Biochemist: The target is a bacterial transcriptional regulator of the HxlR family, and the binder is a nanobody; residues are numbered straight along each chain.

Target sequence: MATQQKSLCPINLALEVFGDRWSLLIVRDMMFAGKRHFREFLQSEEGISSNILTERLGKLVECGVLGKTDDPTHKQKAIYSLTPMGIDLLPVVTQIGIWGRKHTAATKASGAPAAALEKGGPPLQKKMRASLRKAHLGRADTA

Starting nanobody sequence: QVQLVESGGGLVQPGRSLRLSCAASGYLSNVLWMAWYRQAPGKQRELVASIILDENTYYADSVKGRFTISRDNGKNTVYLQMNSLKPEDTAVYYCNVFTSRYWGQGTQVTVSS

The two are predicted to dock like this:
Amino acid sequence: MATQQKSLCPINLALEVFGDRWSLLIVRDMMFAGKRHFREFLQSEEGISSNILTERLGKLVECGVLGKTDDPTHKQKAIYSLTPMGIDLLPVVTQIGIWGRKHTAATKASGAPAAALEKGGPPLQKKMRASLRKAHLGRADTA
Amino acid sequence: QVQLVESGGGLVQPGRSLRLSCAASGYLSNVLWMAWYRQAPGKQRELVASIILDENTYYADSVKGRFTISRDNGKNTVYLQMNSLKPEDTAVYYCNVFTSRYWGQGTQVTVSS
Repeated sequence: MATQQKSLCPINLALEVFGDRWSLLIVRDMMFAGKRHFREFLQSEEGISSNILTERLGKLVECGVLGKTDDPTHKQKAIYSLTPMGIDLLPVVTQIGIWGRKHTAATKASGAPAAALEKGGPPLQKKMRASLRKAHLGRADTA
Repeated sequence: QVQLVESGGGLVQPGRSLRLSCAASGYLSNVLWMAWYRQAPGKQRELVASIILDENTYYADSVKGRFTISRDNGKNTVYLQMNSLKPEDTAVYYCNVFTSRYWGQGTQVTVSS
């Protein structure tokens, strides 16, 4: 019975949502590059395959990180949106980038966005959250 | 289809200024991060400046104090004001958004006497 030992630790439960290679990269691209369509996610430098992208977008929708407005005649024209749950990943993506800049092979150029996020701190985070809420939820104000 | 269209390049003498602009169209909403890159002949493309929203900025050391990145509030249009231009700034200049493999045609900047 391999499924009976599931940890209820919140870190473990969060990793079941986004602990794969691709989920946070998709969220990153939505937040920073404004990607909303399937074909746009395929254009990332990390080179996700269409099969993996299909599966990951489906999982992120099912678990409530993303919403999807379908076009049943044009699958690549479906619009993906961050939900409030998805927007709450902004600090997570930020801290992963800051950690990666400091501890991995990131160059000065590739780490520049993370350095700017760290320098901007909570005031920048608040402005970015408001912008994401307007773009994805249709509201300018925050809770 | 998203598109990136750079403009404002040209031939100028050292010490002069140019202002580049880039329109990023086809996006449903404002992107958070935009940047200018450049590529000189025989060199790899390098990050010159970037901006988060309309105020949080980064500059390469070689351009600090001379170049200013800016953008219109709530628009996907980014600018690069290039002052005190040097021959070393000669390159094709590109704008881009985070992690995009799509690049526009760029705009040529040539600084020579």

All structures and changes in binding discussed here are computed predictions, not measurements. The first step puts methionine in place of Tyr58 in CDR2, and alanine in place of Phe98 and leucine in place of Thr99 in CDR3. How does it fare?

Structural biologist: It is predicted to diminish binding, so the starting sequence remains the parent sequence. Thr99 hydrogen-bonds to the target's Asp29 and pairs backbone to backbone with its Glu45. Leu99 loses both and rests on the target's Pro113 instead. Ala98 keeps Phe32 and Ala33 of the target but loses Arg28 and Pro113, while Met58 moves from the target's Ala112 to Ala115 and Ala116. Leucine's inability to hydrogen-bond through its side chain may contribute, but the three substitutions cannot be separated.

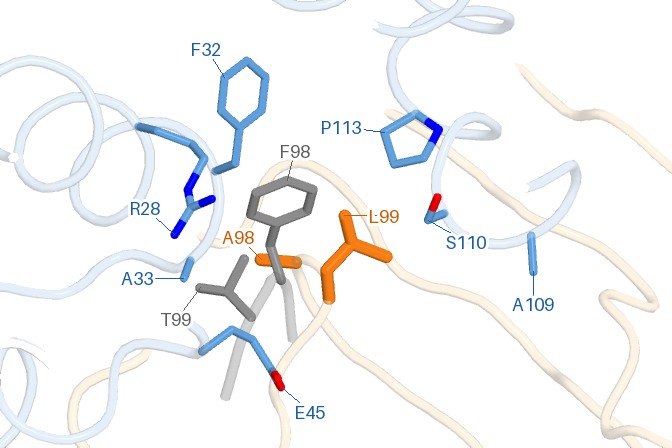
Leucine in place of Thr99 and alanine in place of Phe98, with the old side chains in gray, the new ones in orange and target residues including Arg28, Phe32, Glu45 and Pro113 in blue. Each close-up shows one of several predicted models, with close polar atoms joined by dashes; some don't hold up in repeat predictions, and the text doesn't count them.

Biochemist: Next, tyrosine in place of Trp33 in CDR1, with asparagine in place of Thr99.

Structural biologist: This pair is predicted to boost binding and becomes the new parent sequence. Tyr33 repeats tryptophan's contacts: a backbone pairing with the target's Phe32, and packing against Phe32 and Pro113. The visible change is at 99. Asn99 gives up Asp29 and the backbone pairing with Glu45, but its side chain hydrogen-bonds to the target's Glu46 and to the backbone of Glu45, and its own backbone bonds to Lys35. A polar amide probably suits this polar, charged loop.

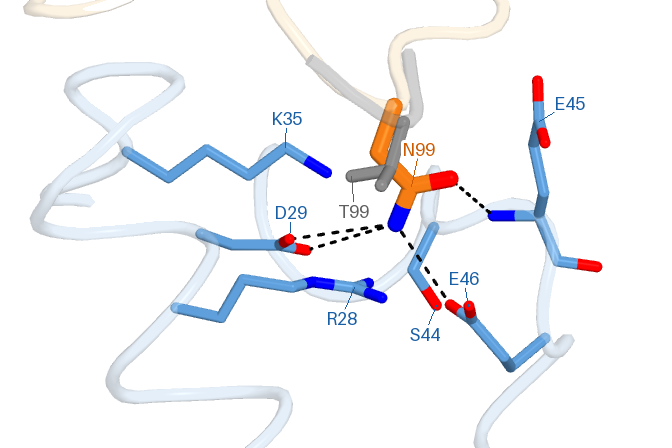
Asparagine in place of Thr99, shown with the target's Arg28, Asp29, Lys35, Ser44, Glu45 and Glu46.

Biochemist: Now phenylalanine in place of Ser29 and threonine in place of Asn30, both in CDR1, plus tyrosine in place of Asn99.

Structural biologist: The predictions rank it far lower, and the parent sequence stands. Tyr99 leaves the target's Lys35 and Ser44 to Glu46 stretch, and its side chain hydrogen-bonds to the backbone of Ala109 and Ser110 instead. Phe29 keeps the target's Ala135 and adds Arg36, while position 30 has no steady contact before or after. The bulkier tyrosine may not fit where Asn99 sat, though the other changes could share the blame.

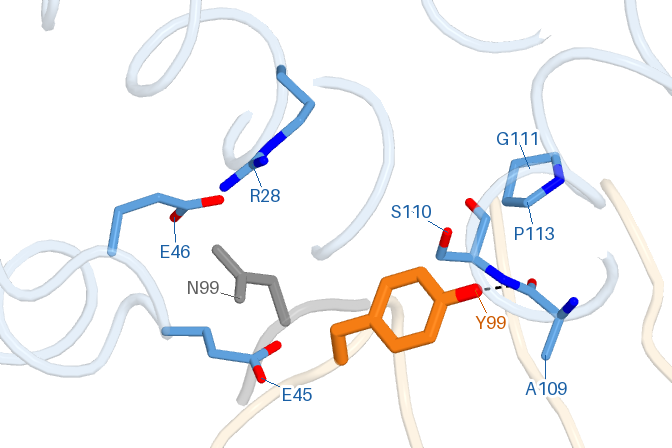
Tyrosine in place of Asn99, shown with target residues including Arg28, Glu45, Glu46, Ala109 and Ser110.

Biochemist: The following step places phenylalanine at Asn30, and in CDR2 leucine in place of Ile52 and tyrosine in place of Asn56.

Structural biologist: Together they are predicted to be beneficial, and all three carry forward. Leu52 trades the target's Pro113 for Phe32 and Leu124, keeping Leu117 and Met128. Asn56 had no steady contact; Tyr56 now covers the target's Gly120 and Leu124. Phe30 only grazes Ser131. Added nonpolar contact on this helical surface is a reasonable explanation, although Asn99 also shifts, regaining its backbone pairing with Glu45.

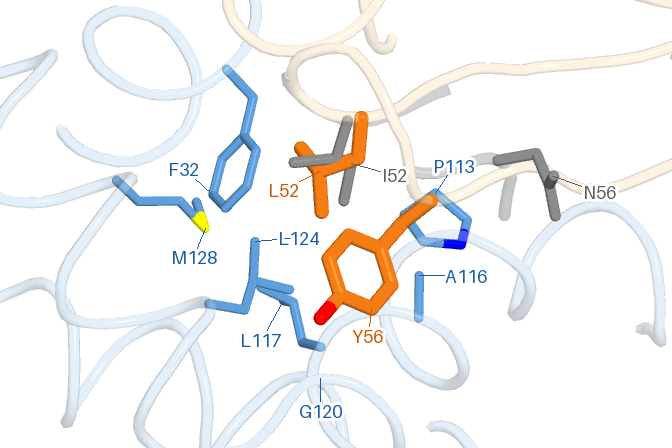
Leucine in place of Ile52 and tyrosine in place of Asn56, shown with target residues including Phe32, Leu117, Gly120, Leu124 and Met128.

Biochemist: What about isoleucine in place of Val31 in CDR1, together with lysine in place of Tyr58?

Structural biologist: This pair is predicted to destabilize the complex strongly, so neither is kept. Ile31 holds the same contact as valine, with the target's Ala33. Tyr58 lies against Lys108, Ala109 and Ala112 of the target, whereas Lys58 makes only slight contact with Ala112 and Ala115. A positive charge probably sits poorly near the target's Lys108 and its alanines.

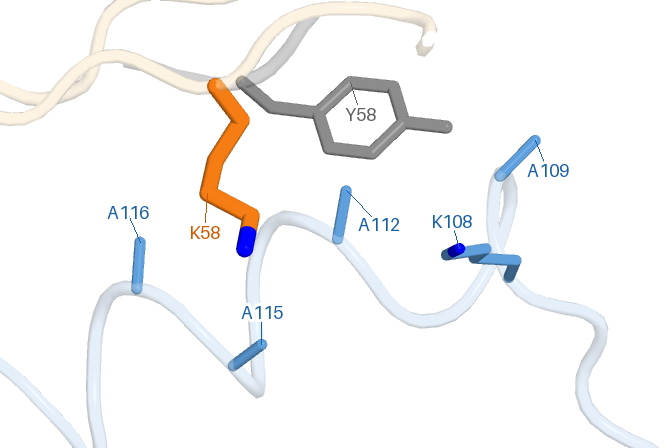
Lysine in place of Tyr58, shown with the target's Lys108, Ala109, Ala112, Ala115 and Ala116.

Biochemist: Then asparagine in place of Tyr56, aspartate in place of Tyr58, and lysine in place of Arg101 in CDR3.

Structural biologist: Binding is predicted to be much weaker, and the parent sequence is unchanged. Asp58 has no steady contact, and Asn56 keeps Leu124 but loses Gly120. Arg101 pairs by backbone with the target's Gln43, and its side chain hydrogen-bonds to the backbone of Ser44; Lys101 loses both, keeping only packing against Gln43, Ser44 and Glu45. Replacing two aromatic rings with small polar groups likely costs nonpolar contact, but no single change can be blamed.

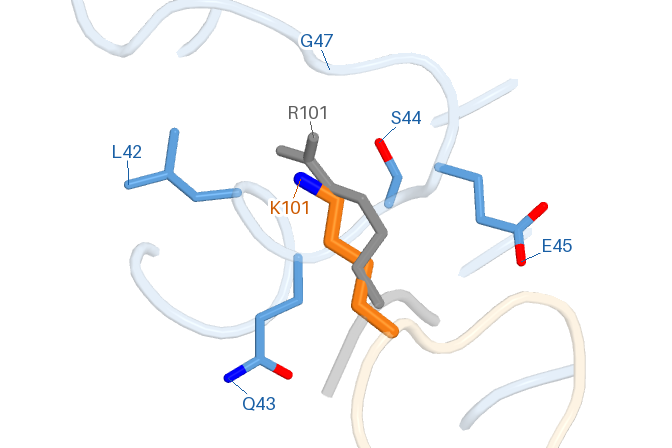
Lysine in place of Arg101, shown with the target's Leu42, Gln43, Ser44, Glu45 and Gly47.

Biochemist: Three neighbors in CDR3 change next: arginine in place of Asn99, glycine in place of Ser100, and glutamine in place of Arg101.

Structural biologist: It ranks lower in the predictions and is dropped. Arg99 forms a salt bridge with the target's Glu45, but lies close to the like charge of Arg28 and loses the bond to Glu46. Gln101 retains only packing on Gln43, without arginine's hydrogen bonds. Gly100 loses a marginal contact. The repulsion at Arg28 may offset the new salt bridge.

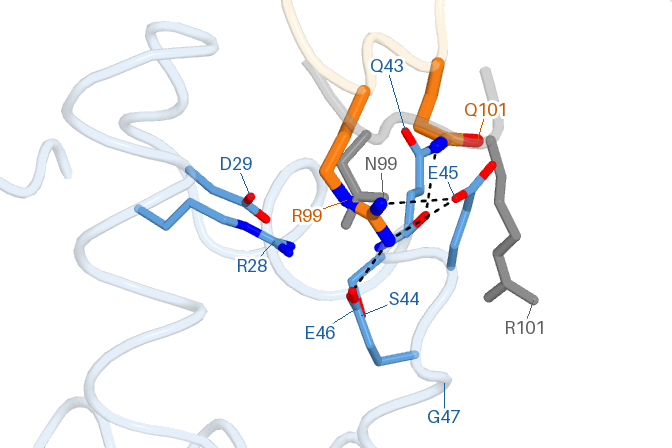
Arginine in place of Asn99 and glutamine in place of Arg101, shown with target residues including Arg28, Gln43, Ser44, Glu45 and Glu46.

Biochemist: And isoleucine in place of Leu28 in CDR1, phenylalanine in place of Tyr56, and lysine in place of Arg101?

Structural biologist: The combination is predicted to be deleterious, so the parent sequence stays. Ile28 matches leucine's contacts with the target's Arg36, His37 and Ile79, and Phe56 even adds Ala116. Lys101 keeps the backbone pairing with Gln43 but loses the side-chain bond to the backbone of Ser44. Asn99 also loses its backbone pairing with Glu45. Fewer hydrogen bonds in CDR3 may explain the drop.

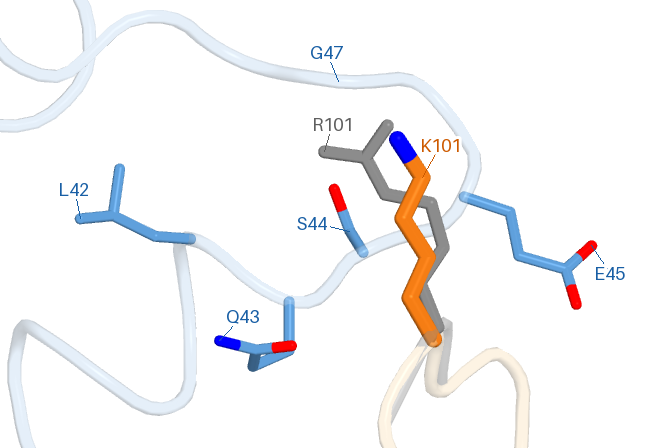
Lysine in place of Arg101 alongside the changes at 28 and 56, shown with the target's Leu42, Gln43, Ser44, Glu45 and Gly47.

Biochemist: Next come aspartate in place of Tyr56 and tyrosine in place of Asn99.

Structural biologist: The complex is predicted to bind more weakly, and neither substitution is retained. Asp56 loses the target's Gly120 and Leu124, and nearby Leu52 loses Phe32 and Leu117. Tyr99 stays in place this time, touching Arg28 and Phe32 and pairing by backbone with Glu45, but it lacks asparagine's bond to Glu46. A charged group is probably a poor match for the nonpolar surface around Leu124.

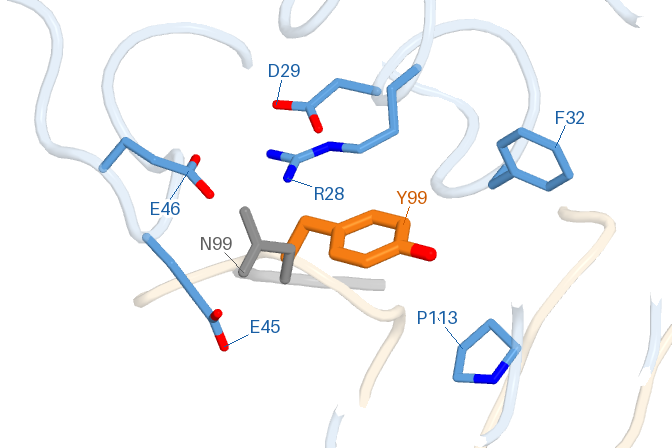
Tyrosine in place of Asn99 alongside aspartate at 56, shown with target residues including Arg28, Phe32, Glu45, Glu46 and Pro113.

Biochemist: Now three in CDR1: alanine in place of Leu28, arginine in place of Ser29, and histidine in place of Tyr33.

Structural biologist: A large loss is predicted, and the parent sequence holds. Ala28 loses all of leucine's contacts with the target's Arg36, His37 and Ile79. Arg29 gives up Ala135 for a marginal approach to Arg36, which has the same charge. His33 preserves tyrosine's contacts with Phe32 and Pro113. Alanine is probably too small to fill leucine's place, but its share of the loss is not isolated.

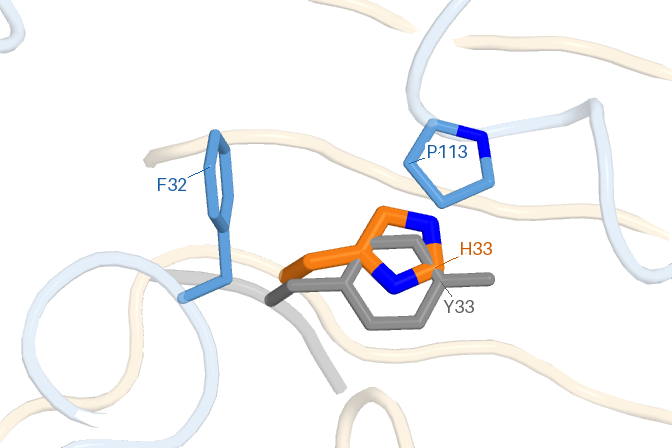
Histidine in place of Tyr33, shown with the target's Phe32 and Pro113.

Biochemist: The next step combines asparagine in place of Leu32 in CDR1 with leucine in place of Phe98 and threonine in place of Tyr102 in CDR3.

Structural biologist: It is predicted to stabilize the complex, and becomes the parent sequence. Leu32 packs against Met31, Met128 and Leu132 of the target. Asn32 keeps Met128, and its side chain hydrogen-bonds to Ser131 and to the backbone of Met31. Leu98 retains Arg28 and Phe32 but loses Ala33 and Pro113; Thr102 has less contact with Gln43 than tyrosine had. The new polar bonds at 32 plausibly outweigh those losses.

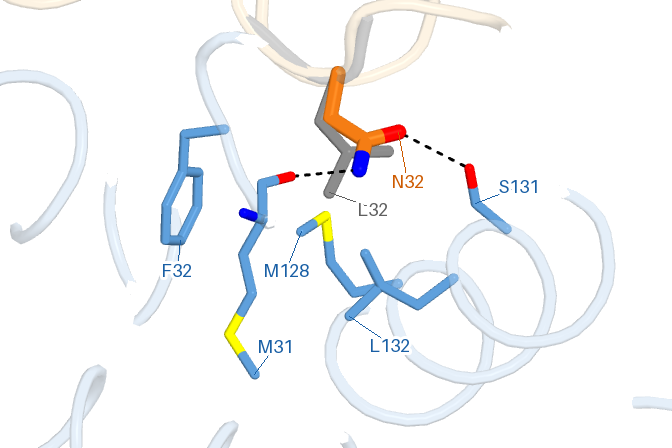
Asparagine in place of Leu32, shown with the target's Met31, Phe32, Met128, Ser131 and Leu132.

Biochemist: Does tryptophan in place of Tyr33, with leucine in place of Thr102, alter that?

Structural biologist: It is predicted to be neutral, so the parent sequence is kept. Trp33 makes the same contacts as tyrosine with the target's Phe32 and Pro113, and Leu102 packs a little more firmly on Gln43. Either large aromatic ring seems to serve at 33.

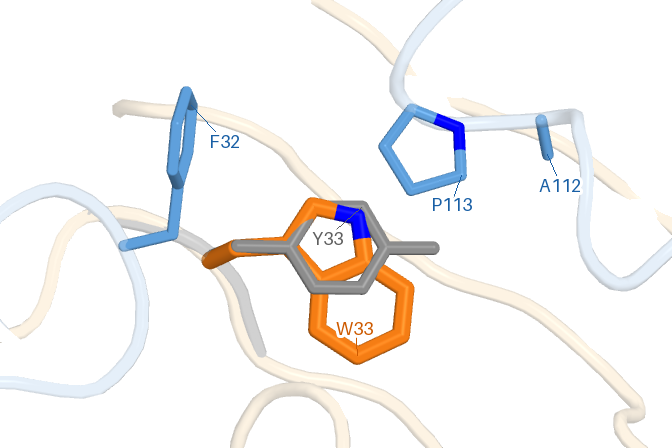
Tryptophan in place of Tyr33, shown with the target's Phe32, Ala112 and Pro113.

Biochemist: Then tryptophan in place of Leu28, glutamine in place of Asn99, and threonine in place of Arg101.

Structural biologist: The trio ranks lower in the predictions and is not carried forward. Trp28 keeps leucine's contacts. Gln99 still touches the target's Arg28 and Glu45, but exchanges the backbone pairing with Glu45 for a backbone bond to Lys35. Thr101 keeps its backbone pairing with Gln43 but loses arginine's side-chain bonds to the backbone of Leu42 and Ser44. Threonine is probably too short to replace them.

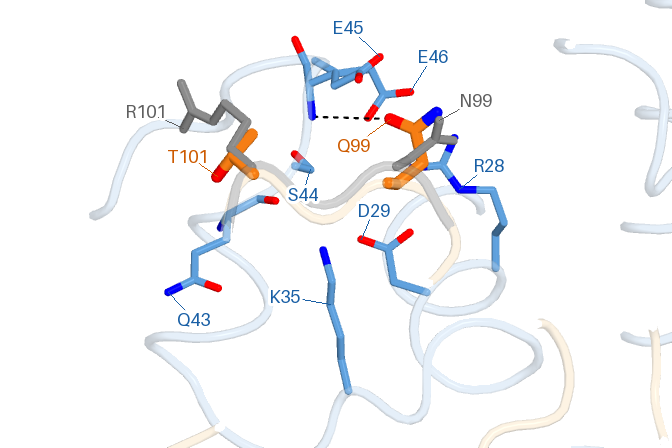
Glutamine in place of Asn99 and threonine in place of Arg101, shown with target residues including Arg28, Lys35, Gln43, Ser44 and Glu45.

Biochemist: What follows from proline in place of Leu28, alanine in place of Asn32, and lysine in place of Arg101?

Structural biologist: Binding is predicted to fall sharply, leaving the parent sequence as it was. Ala32 cannot make asparagine's side-chain bonds to Ser131 and the backbone of Met31, though its backbone now pairs with the target's Phe32. Pro28 loses Ile79, and Lys101 loses the side-chain bonds to the backbone of Leu42 and Ser44. Contacts from Tyr27, Ser29 and Tyr33 also shrink. Lost polar bonds probably matter, but the causes are entangled.

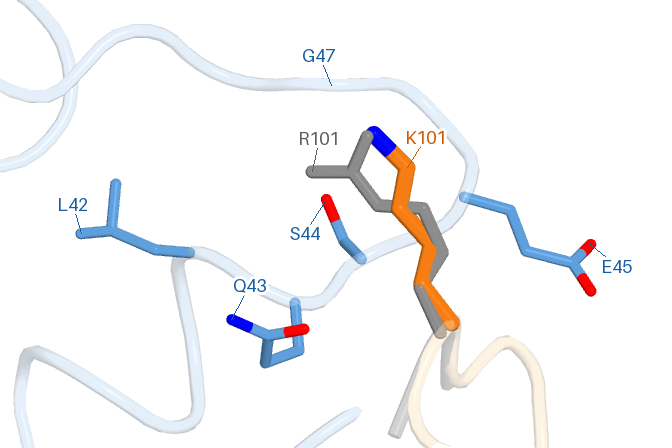
Lysine in place of Arg101 alongside the changes at 28 and 32, shown with the target's Leu42, Gln43, Ser44, Glu45 and Gly47.

Biochemist: CDR1 again: aspartate in place of both Ser29 and Asn32, and lysine in place of Tyr33.

Structural biologist: This is predicted to be strongly deleterious, and the parent sequence stays. The model does not place the variant reliably, so its new contacts cannot be read. In the parent sequence, these residues reach the target's Ala135, Met128, Ser131, Phe32 and Pro113. Lysine would put a charge where an aromatic ring meets Phe32 and Pro113, a likely but unproven part of the problem.

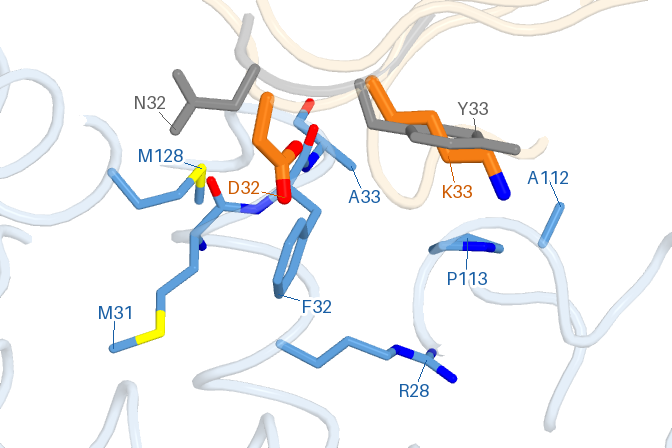
Aspartate in place of Asn32 and lysine in place of Tyr33, laid onto the earlier design's pose, with target residues including Met31, Phe32, Pro113 and Met128.

Biochemist: And valine in place of Tyr27 in CDR1, with leucine in place of Tyr56 and aspartate in place of Tyr58 in CDR2?

Structural biologist: The predictions rank it far lower, so none of the three is adopted. Val27 only skims the target's Ala33 and Gly34. Leu56 swaps Gly120 and Leu124 for Ala116, and Asp58 loses Lys108, Ala109 and Ala112 without gaining a steady contact. Losing three aromatic rings probably removes much nonpolar contact. Aspartate's charge is opposite to that of Lys108, yet no salt bridge is modelled.

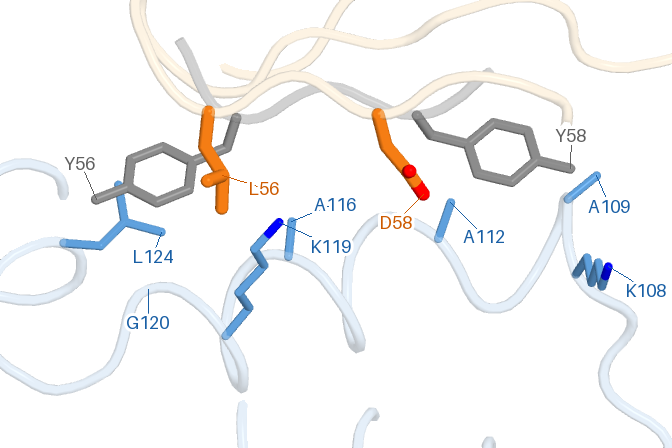
Leucine in place of Tyr56 and aspartate in place of Tyr58, shown with target residues including Lys108, Ala109, Ala112, Gly120 and Leu124.

Biochemist: Which sequence stands at the end, and what does this target want from a binder?

Structural biologist: The best is the parent sequence set by the step that brought in Asn32, Leu98 and Thr102. It is predicted to bind far more tightly than the starting nanobody.

Best nanobody sequence: QVQLVESGGGLVQPGRSLRLSCAASGYLSFVNYMAWYRQAPGKQRELVASILLDEYTYYADSVKGRFTISRDNGKNTVYLQMNSLKPEDTAVYYCNVLNSRTWGQGTQVTVSS

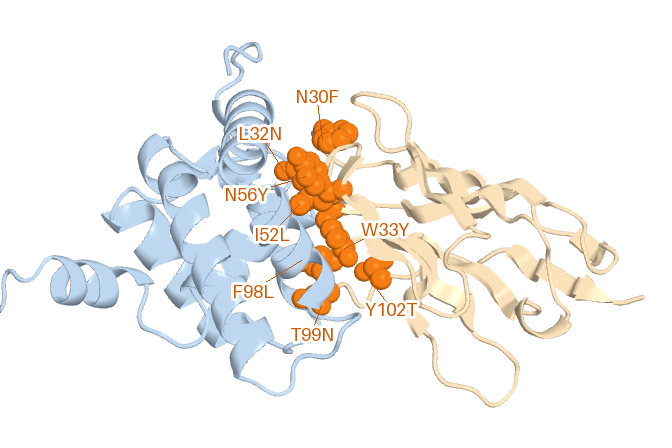
The whole complex, with the target in pale blue, the binder in pale orange and the side chains that differ from the start as orange spheres.

Every step changed several residues, so these lessons are what the predictions favor, not proof for any one position. In CDR2, they favor tyrosine at 56 and 58, against the target's Gly120 and Leu124 and its Lys108 to Ala112 stretch. Every replacement tried there came in a lower-ranked set, including charged ones at both positions. Leucine at 52 suits the nonpolar surface formed by the target's Phe32, Leu117, Leu124 and Met128.

In CDR1, position 33 wants a large aromatic ring facing the target's Phe32 and Pro113; tyrosine and tryptophan look interchangeable. Asparagine at 32 offers polar bonds to Ser131 and the backbone of Met31. Leucine at 28 fills its place by Arg36, His37 and Ile79; alanine and proline lose contact there, while isoleucine and tryptophan keep it, so their lower ranks may come from their companions.

In CDR3, asparagine at 99 suits the polar loop around the target's Glu45 better than the leucine, tyrosine, arginine or glutamine tried. Arginine at 101 reaches the backbone of Leu42 and Ser44; lysine, glutamine and threonine all lose side-chain bonds there, and each came in a lower-ranked set. Things to avoid are extra positive charge near Arg28, Arg36 or Lys108 of the target, and small or charged side chains where the binder's aromatic rings cover nonpolar surface.